User: The target is a polymerase nucleotidyl transferase domain-containing protein from an Aerophobetes bacterium.

Target sequence: MKKKNAISKYLTPNELKALDTLVAKINKMWRGAKFKLFGSKVTGRFDEESDIDVLVLLPCKVTREIENRIVDMVFYINLQFGANISALIFSDEEWNNSPVSVLPIHYFIEKEGISL

Starting minibinder: PSFIEQVLDILDRYGISDEEIEFVRKYLSEYDILDVVFDPNTKIIDVPLKDGNTARIRIIGKFIYVKLFDDN

This is the structural model for those sequences.
């Protein structure tokens, strides 16, 4: 629960509630999941739409079906709260050991991401 | 347009950088592509491949990721 002071600066109470709901649902289904906030809500640069960008690291292999399920979960949470969460889903192993490390998104999350 | 061109056109429409577009071009050029399936609601591009895998490109803000799924 380290998201209170550093990230609440740029998130509304409703956005925090949406994010907490997502975290709770994922932790219920995949114990040991880790979460990092990144993007404009971390940097304070939201001159476009104010998405909440979240890296989700699962302790298991992420099949296409698992990724689709989480994407659907995010969609319905966004509808429920009127929020704009975008989730990037990887296994902890894939995030640390796959060629994704050469993409800009990996670099920026590792440099600027805030653990939830 | 070719399957690769279809993917790159989608990325261009979403303002993805030329560097990342070129990365995707090179990545996909290593494969025989069967189809391109784009869902604009999730911004997911699924690219089923002849080898039985599916390459997934996803747009998150102005970033992308590329991931390979074994669908067998």
């Amino acid at each position: 629960m380290k998201k209170k002071n550093a990230i609440s600066k740029y998130l509304t109470p409703n956005e925090l509630k949406a994010l907490d709901t997502l975290v709770a649902k994922i932790n219920k289904m995949w114990r040991g999941a880790k979460f990092k906030l990144f993007g404009s809500k971390v940097t304070g640069r939201f001159d476009e739409e104010s998405d909440i960008d979240v890296l989700v690291l699962l302790p298991c292999k992420v099949t296409r079906e698992i990724e689709n399920r989480i994407v659907d979960m995010v969609f319905y949470i966004n509808l429920q709260f009127g929020a704009n969460i975008s989730a990037l889903i990887f296994s902890d192993e894939e995030w640390n050991n796959s060629p994704v490390s050469v993409l800009p998104i990996h670099y920026f999350i590792e440099k600027e991401g805030i653990s939830l | 347009p070719s399957f690769i061109e279809q993917v790159l056109d989608i990325l261009d429409r979403y303002g993805i950088s030329d560097e990342e577009i070129e990365f995707v071009r090179k990545y996909l050029s290593e494969y025989d592509i069967l189809d391109v399936v784009f869902d604009p609601n999730t911004k997911i591009i699924d690219v089923p491949l002849k080898d039985g895998n599916t390459a997934r490109i996803r747009i998150i803000g102005k970033f992308i990721y590329v991931k390979l799924f074994d669908d067998n």

All structures and binding effects here come from computation, not experiment.

What does the binder substitution K67R, on strand 4, do?

Advisor: Computed binding stays about level. Like lysine, arginine forms a salt bridge with target E67, hydrogen-bonds to the I89 backbone and rests against F90. It also reaches target V62 and E94, with no evident benefit, so K67 stays.

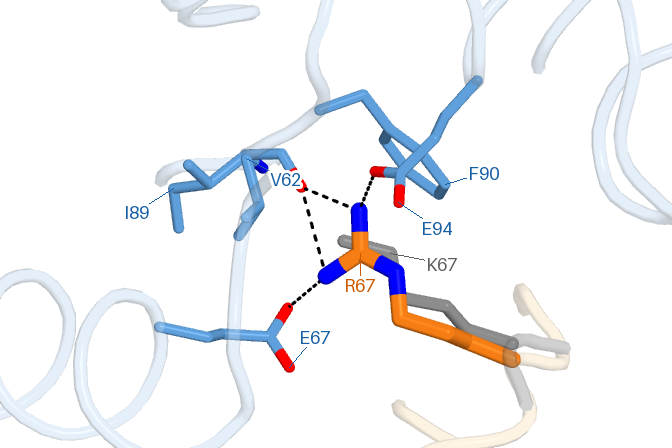
K67R beside target V62, E67, I89, F90 and E94, with the old side chain gray, the new one orange and target residues blue. Each close-up shows one of several predicted models, with close polar atoms joined by dashes; the text counts only contacts that most of the models share.

User: What about I64M, on the same strand?

Advisor: It is expected to help. Isoleucine only grazes target L103 and I105, whereas the longer, flexible methionine settles against L103, probably improving the hydrophobic fit. This candidate becomes the best design so far.

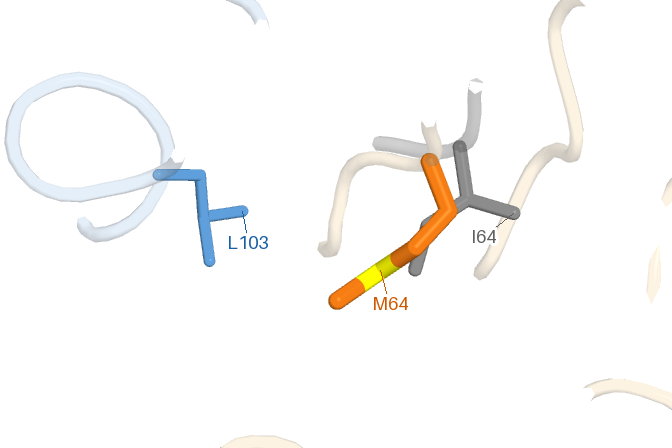
I64M with target L103.

User: And F69W, further along strand 4?

Advisor: Computed binding goes up, and W69 is kept. The larger ring retains phenylalanine's contacts with target T63, R64 and E67 and extends to V62. That coverage may outweigh losses elsewhere: binder R56 gives up its salt bridge to target E67 and hydrogen bond to N68, and binder Y65 its hydrogen bond to E67.

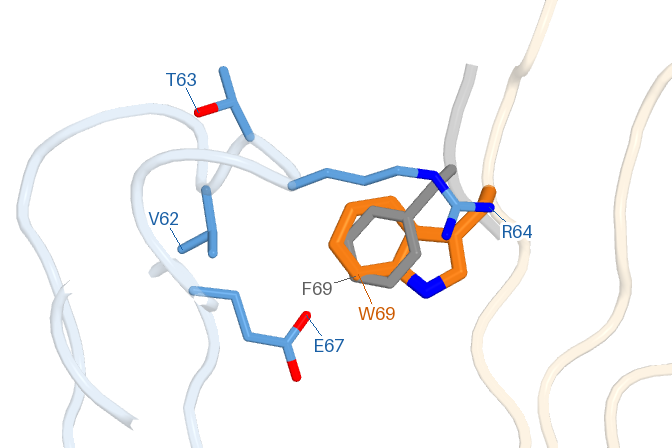
F69W with target V62, T63, R64 and E67.

User: How does I60V, on strand 3, fare?

Advisor: This substitution is expected to enhance affinity. Isoleucine contacts target L88, while the smaller valine meets F38 and I105 as well, perhaps because it sits more snugly in this hydrophobic patch. The best design so far now includes V60.

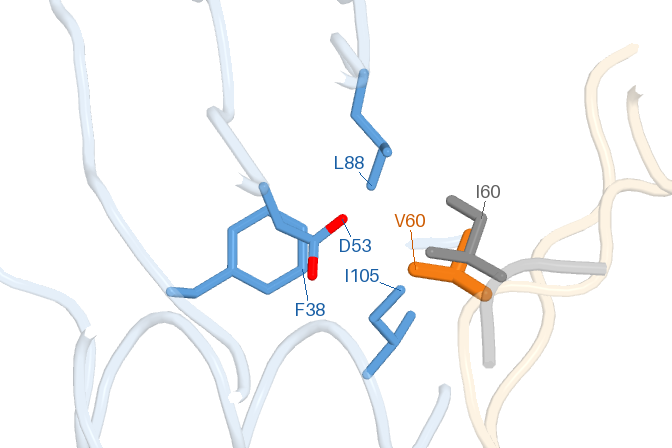
I60V with target F38, D53, L88 and I105.

User: What if position 69 reverts, with W69F?

Advisor: Little change in binding is predicted. Phenylalanine loses target V62 but still covers T63, R64 and E67. W69 stays, though its earlier advantage does not reappear alongside V60, so the V62 contact seems dispensable.

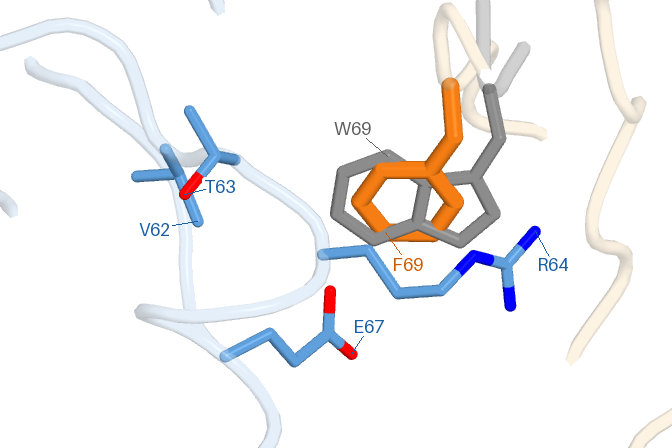
W69F with target V62, T63, R64 and E67.

User: What happens with F23D, in helix 2?

Advisor: Computed binding drops sharply, so F23 remains. Its ring lies against target P99, V102 and L103, a nonpolar surface ill suited to a charged aspartate, which finds no lasting contact.

The binder also shifts. Its E20 and Y27 leave target P104 and P99, and its R58 loses a hydrogen bond to S86. Binder N41 and T42 now touch target F75 and V71, and binder K43 pairs with D51, apparently without compensating.

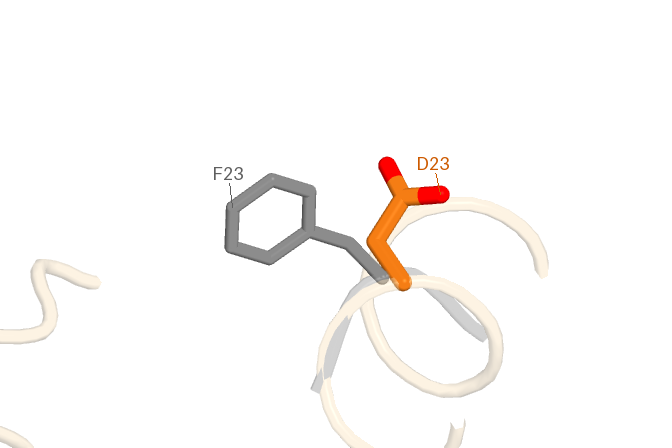
F23D with the old binder overlaid on the new pose and no target residue near enough to draw.

User: And V66L, on strand 4?

Advisor: Predicted affinity is essentially unchanged. Valine skims target P99, V100 and L103, while leucine makes firmer contact with P99. That seems to add little, and V66 is retained.

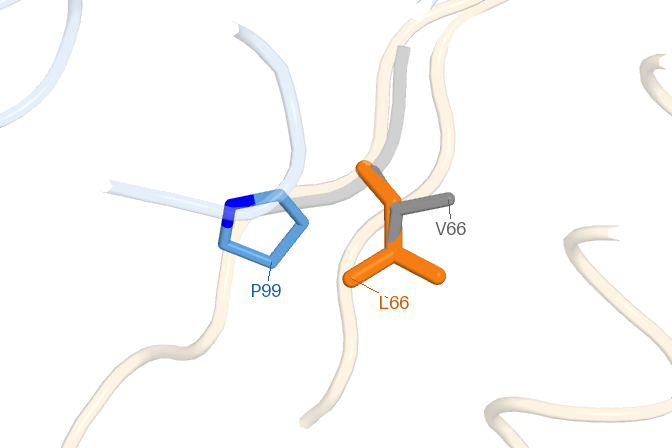
V66L with target P99.

User: What does Y65F do next door?

Advisor: It is expected to hurt badly, so Y65 stays. Both rings lie against target L88 and F90, and phenylalanine trades V100 for I105. The substitution removes only a hydroxyl, which by now has no modelled hydrogen bond to the target, so the contacts do not explain so large a loss.

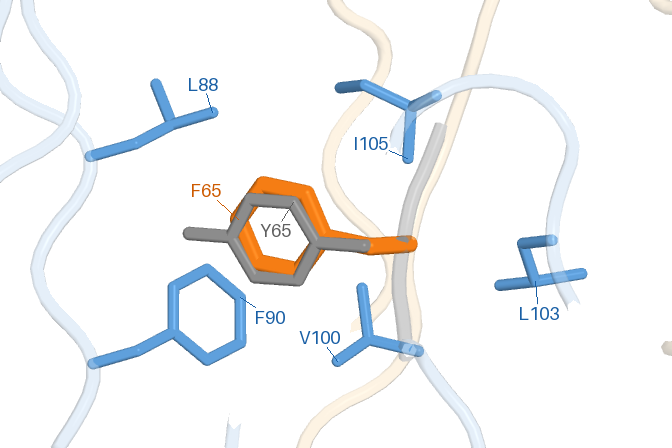
Y65F with target L88, F90, V100, L103 and I105.

User: How about Y27E, in helix 2?

Advisor: Computed binding goes down. Tyrosine rests on target P99, which glutamate hardly reaches. Proline rings pair well with aromatic faces, and a carboxylate is probably a poor replacement. Y27 is kept.

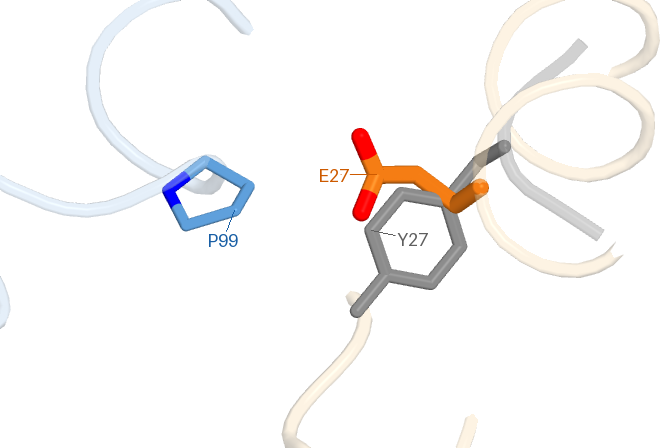
Y27E with target P99.

User: What about R56T on strand 3 together with F63L on strand 4?

Advisor: The pair is expected to enhance affinity and gives the new best design so far. Binder R56 only brushes target E67, and threonine only brushes R64. At binder position 63, leucine keeps target I105 and F108 but lets go of P104, while binder Y65 gains contact with I105. Removing a positive charge near target R64 might help, but this candidate cannot separate the two substitutions.

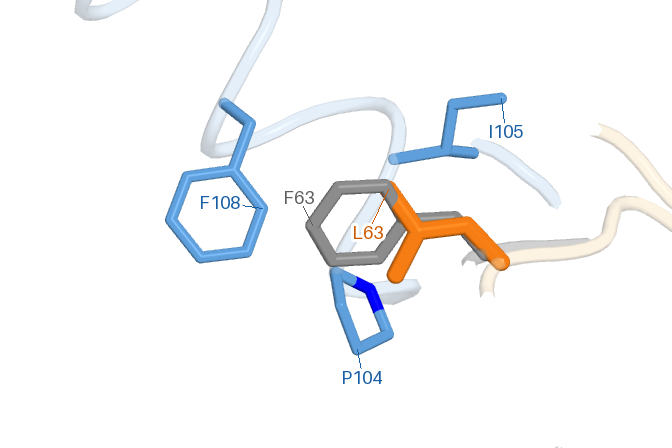
F63L with target P104, I105 and F108.

User: What follows from L63M?

Advisor: Computed binding holds steady. Methionine reaches target P104 in addition to I105 and F108, suggesting that this extra contact is optional. L63 stays.

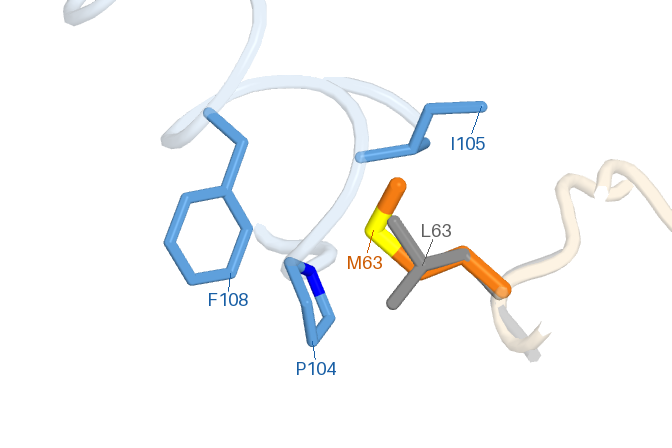
L63M with target P104, I105 and F108.

User: And K67Y combined with W69H?

Advisor: Together they are expected to reduce affinity greatly, and neither is adopted. Tyrosine still touches target F90 but loses lysine's salt bridge to E67 and hydrogen bond to the I89 backbone. Histidine contacts target R64 and hydrogen-bonds to E67, but leaves V62 and T63. The lost charge, the smaller ring or both could be responsible.

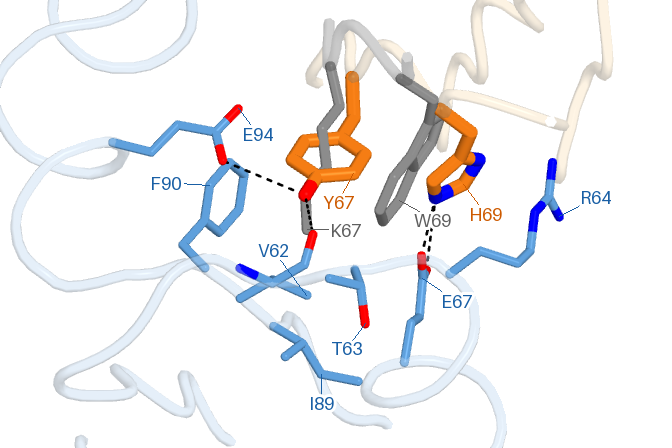
K67Y and W69H with target V62, T63, R64, E67, I89, F90 and E94.

User: What does L63A do?

Advisor: It is expected to hurt. Alanine keeps contact with target I105 but cannot reach F108 as leucine does, probably leaving that hydrophobic surface underfilled. L63 remains.

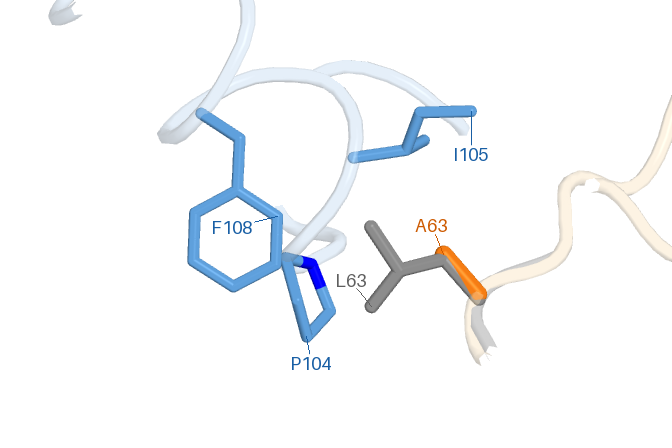
L63A with target P104, I105 and F108.

User: How does K67R fare in the best design so far?

Advisor: Again, computed binding hardly moves. Arginine preserves lysine's interactions with target E67, I89 and F90, and both lies against E94 and forms a salt bridge with it. Either long, positive side chain appears adequate, and K67 is retained.

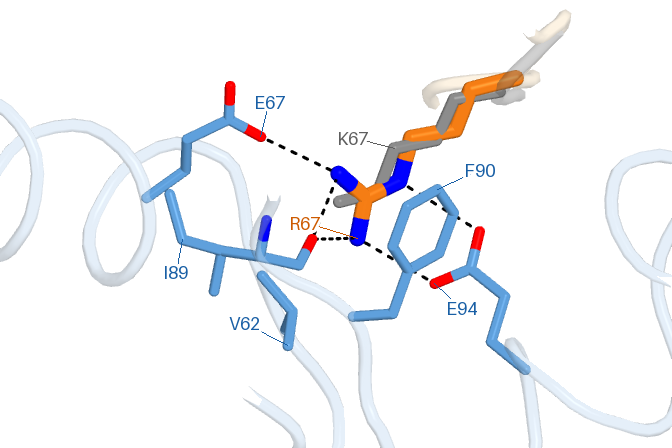
K67R with target V62, E67, I89, F90 and E94.

User: And F23D in this background?

Advisor: Computed binding falls steeply here too, and F23 stays. Aspartate holds none of the ring's contacts with target P99, V102 and L103, reinforcing the inference that this patch needs nonpolar cover.

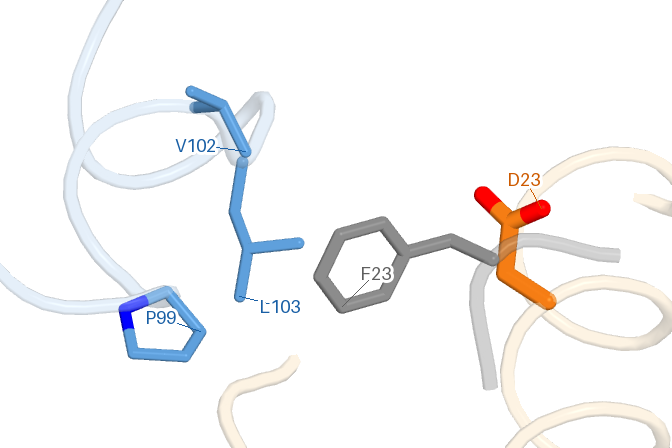
F23D with target P99, V102 and L103.

User: What about the reversal L63F?

Advisor: No real effect on affinity is predicted, so L63 is kept. Phenylalanine regains target P104 while holding I105 and F108. Since the two residues perform alike alongside binder T56, the earlier paired gain probably owes more to R56T, although threonine's faint contact does not show why.

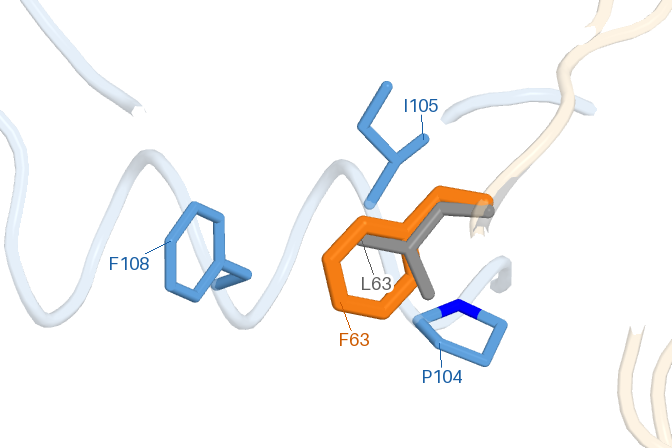
L63F with target P104, I105 and F108.

User: What happens with F23L?

Advisor: This candidate is expected to reduce affinity severely and is set aside. Leucine loses target P99 and V102 and only grazes L103. Hydrophobicity alone seems insufficient here, with phenylalanine's broad, flat ring likely needed to span the patch.

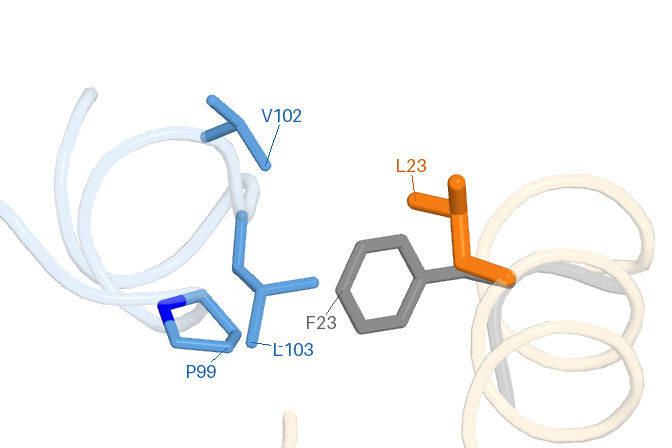
F23L with target P99, V102 and L103.

User: And V60A?

Advisor: Computed binding goes far down, so V60 stays. Alanine loses target F38 and L88 and scarcely meets I105, while binder R58 loses its hydrogen bond to the target's A87 backbone. Valine seems to be the best fit, with isoleucine a little bulky and alanine too small.

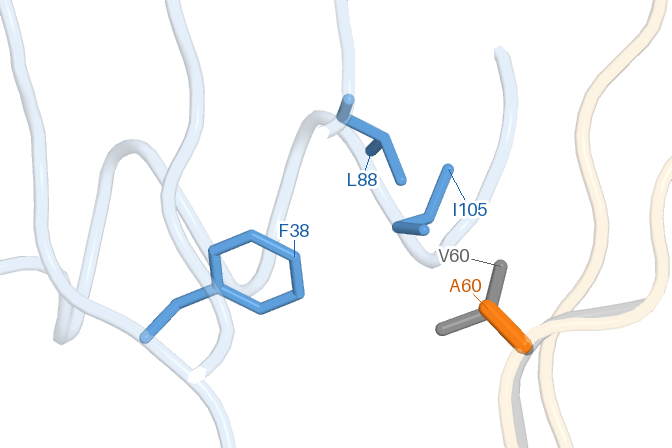
V60A with target F38, L88 and I105.

User: Which design is best overall?

Advisor: It is the one carrying R56T, I60V, F63L, I64M and F69W. Its predicted binding is far better than the starting design's, and its interface is modelled with confidence.

Final sequence: PSFIEQVLDILDRYGISDEEIEFVRKYLSEYDILDVVFDPNTKIIDVPLKDGNTATIRIVGKLMYVKLWDDN

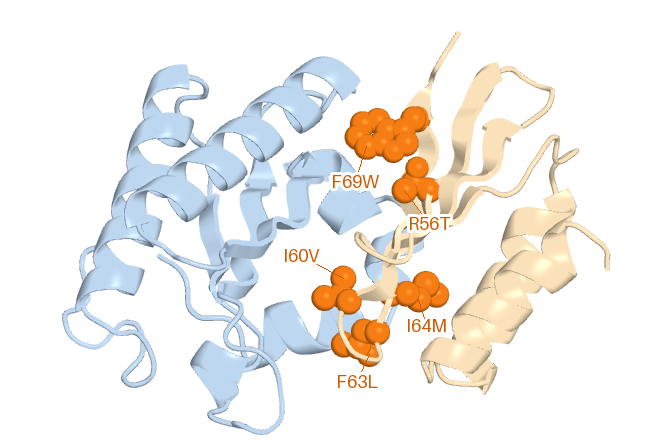
The final complex, with the target pale blue, the binder pale orange and side chains that differ from the start as orange spheres.

User: What does this target want from a binder?

Advisor: The predictions favor well-fitted cover of its hydrophobic surface. On binder helix 2, that means aromatic rings: F23 across target P99, V102 and L103, and Y27 against P99. On the strands, they favor V60 against target F38, L88 and I105, M64 against L103, and leucine, methionine or phenylalanine at position 63 against I105 and F108. Binder position 65, over target L88 and F90, strongly prefers tyrosine to phenylalanine, for unclear reasons.

Around target E67, the predictions favor lysine or arginine at binder position 67 and tryptophan or phenylalanine at 69, with threonine probably preferable to arginine at 56. Binder R58 hydrogen-bonds to target S86 and the A87 backbone, binder D71 pairs with R64, and binder E20 touches P104, though none of these is tested by substitution.

The changes predicted to hurt, and so to avoid, are aspartate or leucine at binder position 23, glutamate at 27, alanine at 60 or 63, phenylalanine at 65, and K67Y combined with W69H.